Tuning a minibinder against Immunity protein 35

The target is Immunity protein 35 from Micromonospora.

Target sequence: MPVITEREARRAAEAVLQDMSSVPGMPSLAIMNVEERQACWIVYYQSARYIETGSFLDSLVGNGPILVDRQTGRRHQTGTAQPIDYYVAGRHTCALCTAAQP

Starting binder sequence: MKNIEEVLKKIFKIVFGDEEEAEDFLKKLKESLSGKGKYNIPDGEDEDLSESQKKAFKALKKFKKSELAKRAEKGEEISDKEIEDFLEAVFAN

Structure prediction before any mutation:
Amino acid sequence: MPVITEREARRAAEAVLQDMSSVPGMPSLAIMNVEERQACWIVYYQSARYIETGSFLDSLVGNGPILVDRQTGRRHQTGTAQPIDYYVAGRHTCALCTAAQP
Amino acid sequence: MKNIEEVLKKIFKIVFGDEEEAEDFLKKLKESLSGKGKYNIPDGEDEDLSESQKKAFKALKKFKKSELAKRAEKGEEISDKEIEDFLEAVFAN
């Protein structure tokens, strides 16, 4: 049984999304899908309006999913340069990794 | 989304100058929007992007905010000339 459950991963990701939404010009964000991997949860997100409406005009583009470590609960923001499996398998630096996390 | 998709195909065909590359880029965009894709569409900061891909992403970002996209989503027909004029404006500056 993982130390970090799906529900806990969703809460951790929601905190990240709330912080991102505080940036001027950023729409409200919501979780679209959560995928389980051996080492992490992959949390896909989009604008809340896109999830509600399905309108292309409301969508974000270039938004990499958030990874939540299943052992520690640490959050990692993926980049857009590589397939998701690269970020899942590799070590990488991200703003969340270098900042204090609650 | 179907009418938006038709306009995007035309935009990308002009930007790439190649129908196959345009359709591939559109396919990846559609997969990215599904929330299940193995591939993220880069936002223009990605060093692995070709020059055409950088232009395509710039055009995509501008198109999403344009009146042209609003009209397309409502089902209005968008002429080839309107698309060409849009792209000329995007890349003029």

All structures and binding outcomes here are computed predictions, not measurements.

The first trial makes two swaps in the binder, S32Q and K38N. Ser32, in helix 2, has no steady target contact, while loop residue Lys38 shares a backbone hydrogen bond with the target's Ile84. Would this variant lose grip? No, its predicted grip tightens, and it becomes the current lead. Gln32 rests against the target's Val61 and hydrogen-bonds to Gly62 and Asn63. Asn38 keeps the backbone bond, meets the target's Pro83 and adds hydrogen bonds to Ile84 and Asp85. Amides can both donate and accept hydrogen bonds, which probably suits this exposed backbone, though the trial cannot divide the credit.

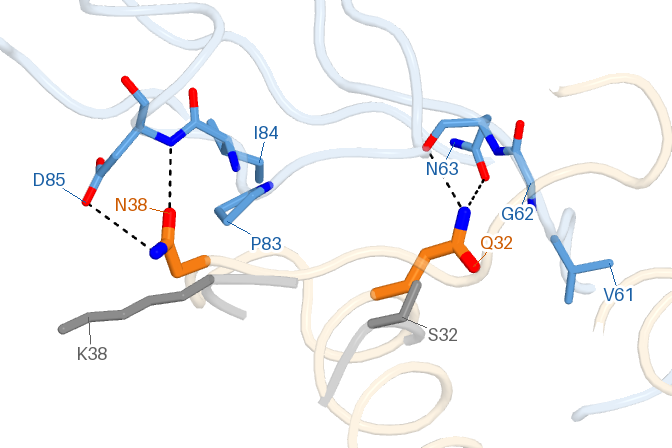
S32Q and K38N near target Val61 to Asn63 and Pro83 to Asp85, with old side chains gray, new ones orange and target residues blue. Dashes in these pictures mark polar contacts in a single prediction; the description keeps to bonds found in a majority of the models.

L29F enlarges a helix 2 leucine that grazes the target's Phe56 and Val61. Would I regret ordering it? Not really: predicted binding is about the same, and the current lead stays. Phe29 makes fuller contact with both residues, but the binder's Leu33 loses Phe56, so gains and losses may cancel.

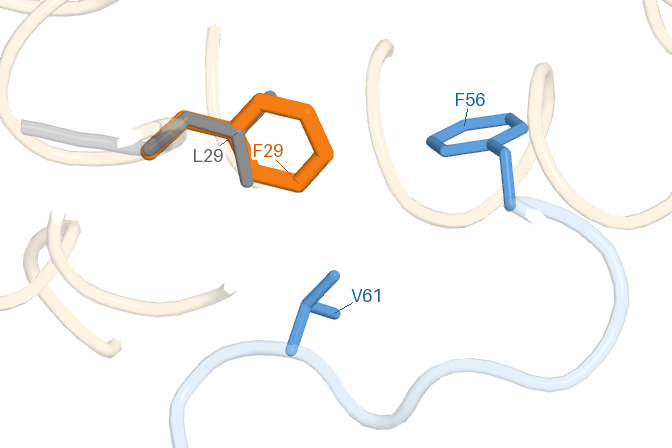
L29F beside target Phe56 and Val61.

S34V replaces a helix 2 serine that just brushes the target's Met32. Is this variant a poorer binder than the current lead? Yes, it is predicted to be poorer and is dropped. Valine still only brushes Met32, while the binder's Gln32 and Asn38 lose hydrogen bonds to the target's backbone. Serine's small, polar side chain may help position this stretch.

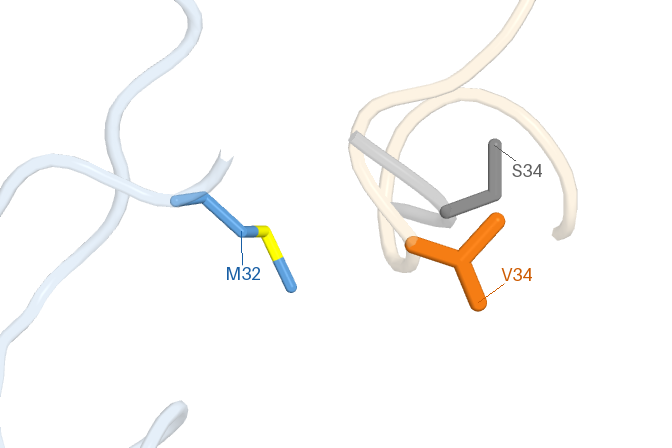
S34V beside target Met32.

N40L changes a loop asparagine lying against the target's Thr80. What is the impact on binding strength? Computed strength decreases, so the current lead stands. Leu40 contacts the target's Ala81 and Gln82 instead, and the binder's Gln32 loses much of its hold. In this sequence, leucine may seat the loop less favorably.

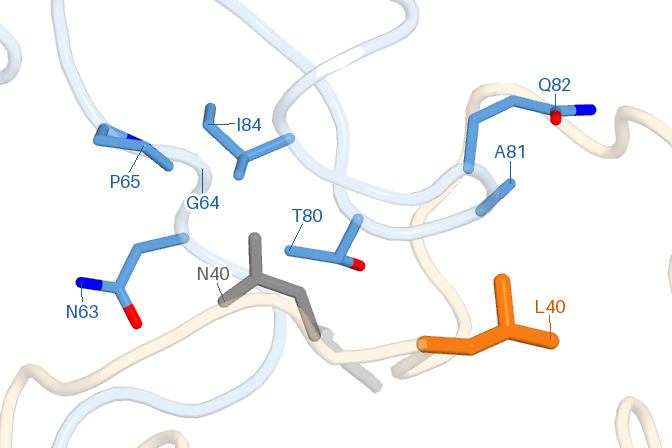
N40L near target Thr80, Ala81, Gln82 and Ile84.

G35S and P42T alter the same loop, where Gly35 hydrogen-bonds through its backbone to the target's Asn33 and Pro42 lightly touches the target's Thr80. Is the pair predicted to strengthen or weaken binding? To weaken it greatly, and it is discarded. The binder cannot be placed reliably on the target, leaving no contacts to interpret. Glycine permits unusual backbone angles and proline restricts them, so either swap could upset the loop's shape.

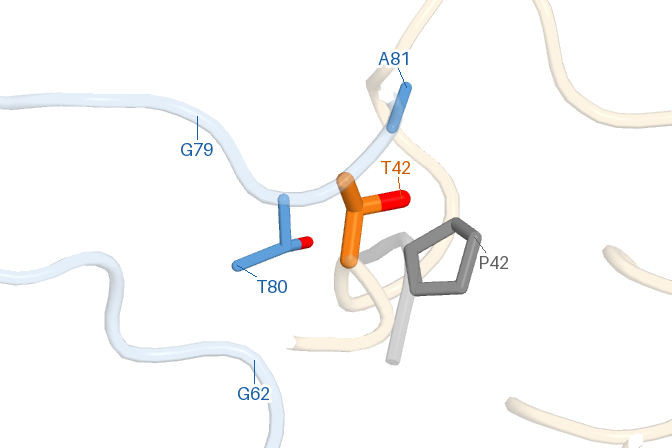
P42T near target Gly62, Gly79, Thr80 and Ala81.

The next trial pairs I4V in helix 1 with K70R in helix 4. Ile4 touches the target's Phe56, and Lys70 its Leu57. Would the variant lose grip? No, its modelled grip stays about the same, and neither swap is kept. Val4 and Arg70 retain those partners, plausibly because both changes preserve the side chain's character.

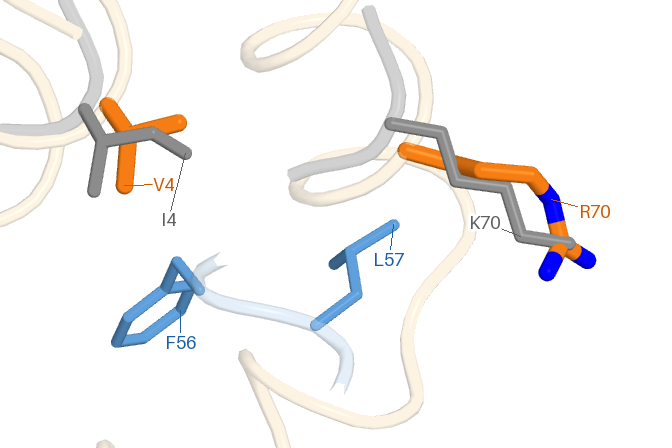
I4V and K70R beside target Phe56 and Leu57.

D46A trims a loop aspartate that touches the target's Ala81 and hydrogen-bonds to its backbone. Is this an order I'd regret? Not really, as predicted binding is essentially unchanged, though the current lead stays. Ala46 still touches Ala81 without the hydrogen bond, suggesting that the bond contributes little.

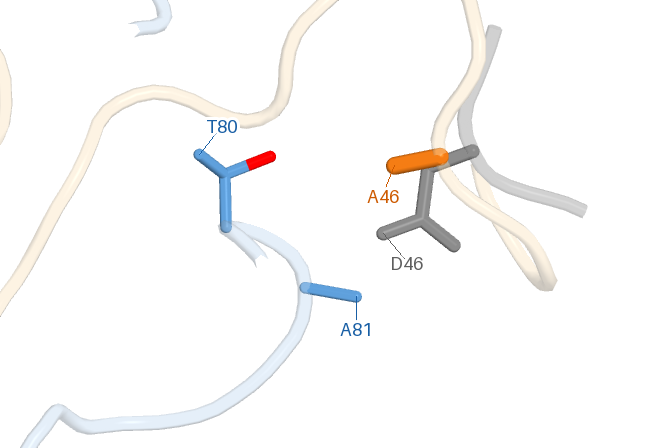
D46A beside target Thr80 and Ala81.

S34F and D46Y put aromatic rings in place of Ser34, which skims the target's Met32, and Asp46, which bonds to its Ala81. Does that make a poorer binder? Yes, the prediction is poorer, and both are dropped. Phe34 still only skims Met32, Tyr46 finds no steady partner, and the binder's Asn38 loses its hydrogen bonds to the target's Asp85. The rings seem to add bulk without finding a pocket, though either could be responsible.

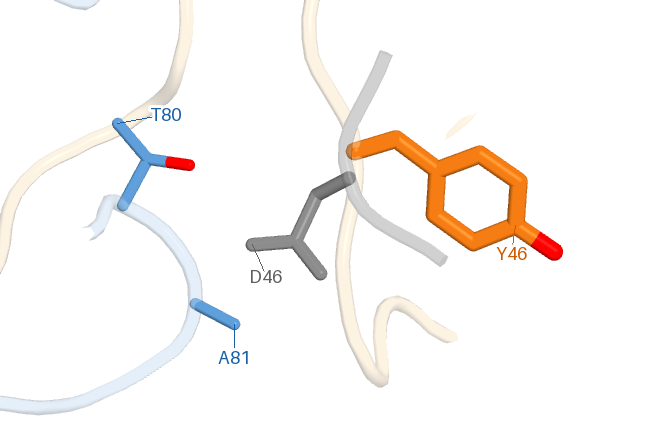
D46Y near target Thr80 and Ala81.

E31N now accompanies N40L. Glu31, in helix 2, has no steady target contact, and Asn40 lies against the target's Thr80. How does the pair affect binding strength? Predicted strength increases, and this becomes the current lead. Leu40 nestles against the target's Thr80 and Ile84, a reasonable home for a nonpolar side chain, and the binder's Ile41 gains a backbone hydrogen bond to Thr80. Since N40L alone fares worse, E31N appears to matter, but Asn31 has no steady partner on the target, so the contacts do not explain how.

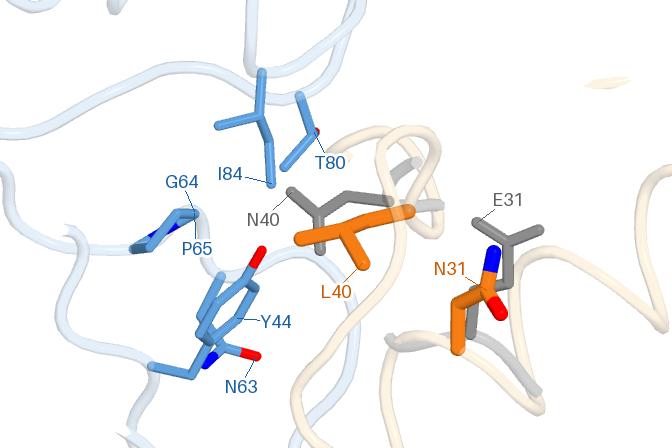
E31N and N40L with target Tyr44, Pro65, Thr80 and Ile84.

S34A and I41L change the serine at the edge of the target's Met32 and the loop isoleucine whose backbone bonds to its Thr80. Should we expect stronger or weaker binding? Weaker, by the prediction, so neither is kept. Ala34 remains marginal to Met32. Leu41 keeps the backbone bond and reaches the target's Val61, but the binder's Gln32 loses Val61 and its bond to the target's Gly62. The new contact may come at a neighbor's expense.

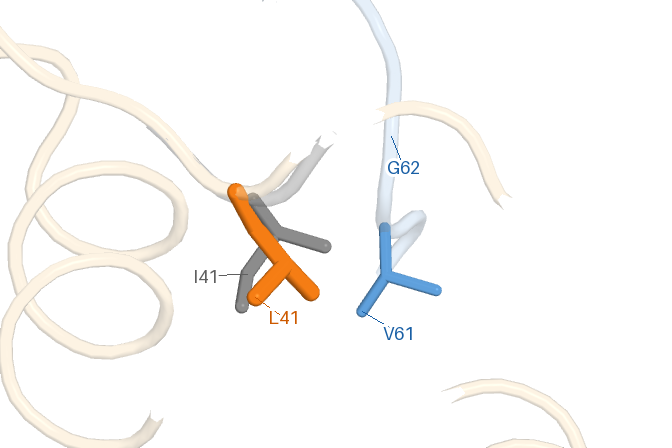
I41L, from the paired swap, beside target Val61 and Gly62.

I41L then comes alone, again replacing the isoleucine bonded to the target's Thr80. Would this variant lose grip? Yes, its predicted grip loosens, and it is set aside. Leu41 again reaches the target's Val61, and the binder's Gln32 again loses its bond to the target's Gly62. This swap is harmful even without S34A, perhaps because isoleucine's branching near the backbone holds the loop in a better shape.

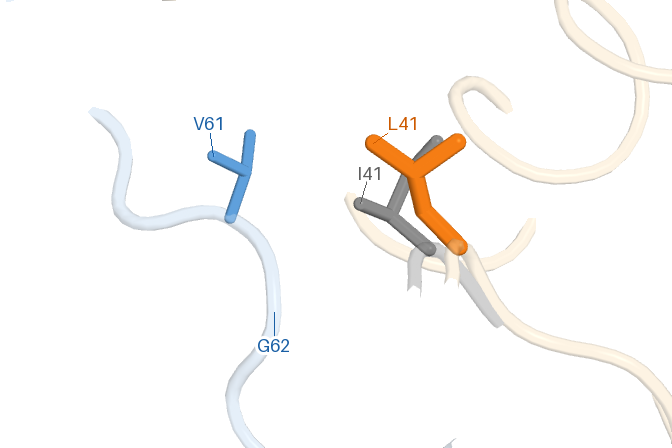
I41L alone beside target Val61 and Gly62.

D43S shortens a loop aspartate that meets the target's Thr80 through a backbone hydrogen bond. Would I regret ordering this one? No, it improves predicted binding and joins the current lead. Ser43 keeps that bond, tucks against the target's Gly62, and uses its hydroxyl to bond with Thr80 and the Gly62 backbone. A small, neutral group probably fits here more easily than a carboxylate, which is costly to pull out of water.

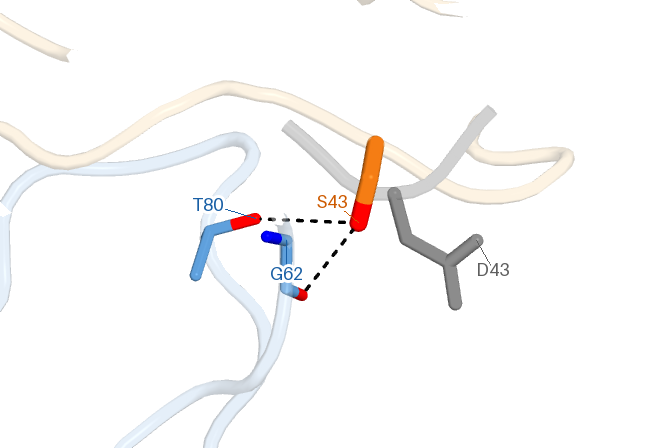
D43S beside target Gly62 and Thr80.

F25Y adds a hydroxyl to a helix 2 phenylalanine with no steady target contact. Is the result a poorer binder? No, it is predicted to be a better one, and becomes the current lead. Tyr25 has no lasting contact either, so direct interactions do not explain the gain. Elsewhere, the binder's Glu47 and Phe57 meet the target's Ala81 and Gly62, respectively, while binder residues Asp46 and Asp48 lose contacts, which could reflect a small shift in seating.

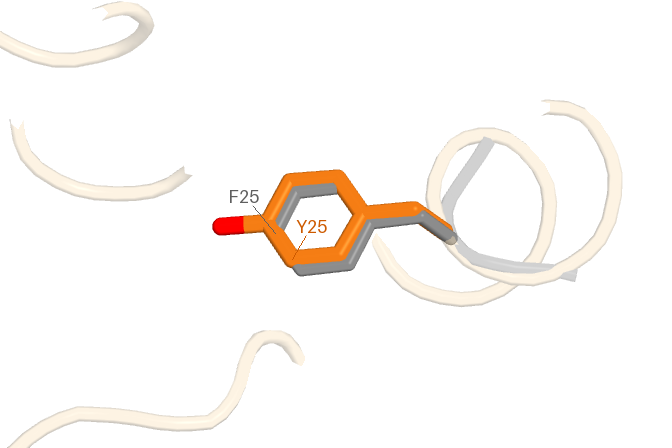
F25Y, with no target residue close enough to be drawn.

L33F and G35D come together. Leu33, in helix 2, touches the target's Tyr50 and makes a backbone hydrogen bond to it, while the Gly35 backbone bonds to the target's Asn33. What happens to binding strength? Computed strength falls sharply, and the pair is dropped. Phe33 contacts the target's Tyr50, Phe56 and Ser59 but loses the backbone bond, whereas Asp35 keeps its own. The binder's Gln32 also loses its bonds to the target's backbone. Both trials that replace Gly35 fare very badly, hinting that the loop needs glycine, though neither isolates it.

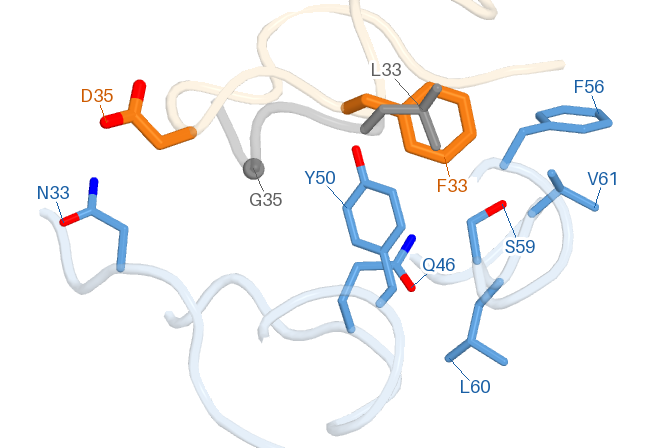
L33F and G35D near target Asn33, Tyr50, Phe56 and Ser59.

N38K restores the starting lysine in place of Asn38, which touches the target's Pro83 and Asp85 and bonds to the backbone of Ile84 and Asp85. Is it predicted to strengthen or weaken binding? To weaken it greatly, so asparagine stays. Lys38 retains only the backbone-to-backbone bond with Ile84. This lone swap shows that Asn38 matters, probably because its short amide sits at a good distance to bond with the target's backbone.

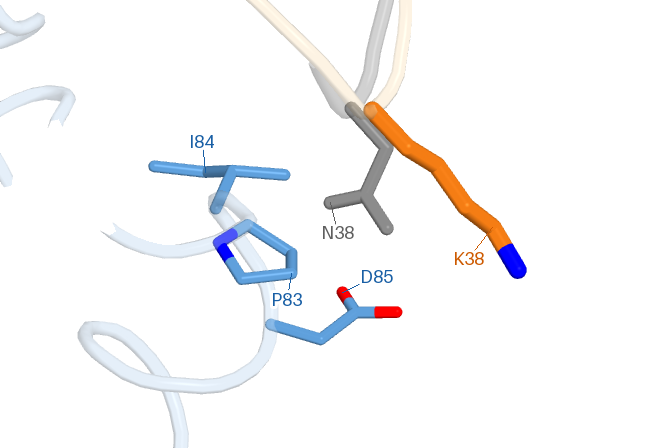
N38K beside target Pro83, Ile84 and Asp85.

N38R replaces that same asparagine against the target's Pro83 to Asp85, while K65M changes a helix 3 lysine with no steady target contact. Would this variant lose grip? Yes, its modelled grip loosens drastically, and it is discarded. Arg38 keeps the backbone bond and forms a salt bridge with the target's Asp85, but loses the amide's bonds and sits near the target's positively charged Arg37. Met65 finds no partner. Its role is not isolated, but the resemblance to N38K suggests that a salt bridge cannot replace asparagine's fit.

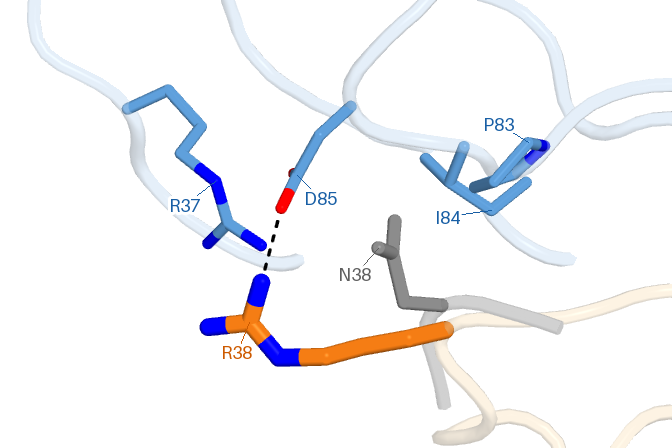
N38R near target Arg37, Pro83, Ile84 and Asp85.

The best design overall carries F25Y, E31N, S32Q, K38N, N40L and D43S. It is predicted to bind far better than the start, with a confidently modelled interface.

Final sequence: MKNIEEVLKKIFKIVFGDEEEAEDYLKKLKNQLSGKGNYLIPSGEDEDLSESQKKAFKALKKFKKSELAKRAEKGEEISDKEIEDFLEAVFAN

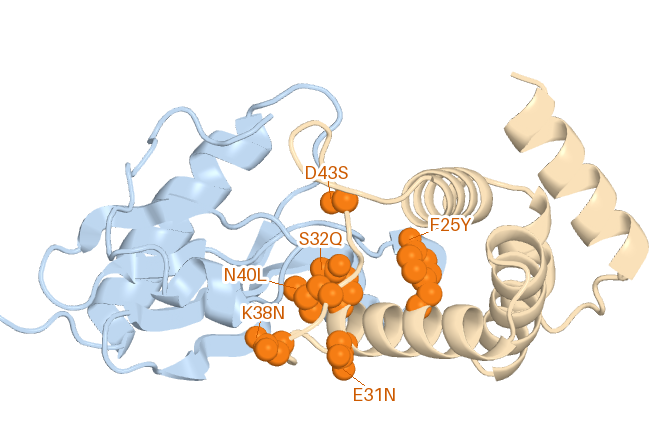
The final complex, with the target pale blue, the binder pale orange and the side chains that differ from the start as orange spheres.

The predictions favor a binder that covers the target's Phe56, Leu57 and Val61 with nonpolar surface. The binder's Met1, Ile4, Leu8, Phe57, Leu60 and Phe63 supply it, alongside the long side chains of Lys64, Lys70 and Glu73. They also favor neutral hydrogen-bonding groups facing the target's backbone: the binder's Asn38 at Ile84 and Asp85, its Ser43 at Gly62, and probably its Gln32 at Gly62 and Asn63. Elsewhere in the binder, they prefer Ile41 to leucine, Tyr25 to phenylalanine, and Leu40 when Asn31 accompanies it.

They argue against long, positively charged side chains at binder position 38. Ser34 is best left alone, since every variant replacing it is predicted to bind worse, and paired swaps suggest similar caution at Leu33, Gly35 and Pro42. Added nonpolar contact tends to bring no predicted benefit when it costs the hydrogen bonds that Gln32 and Asn38 make to the target's backbone.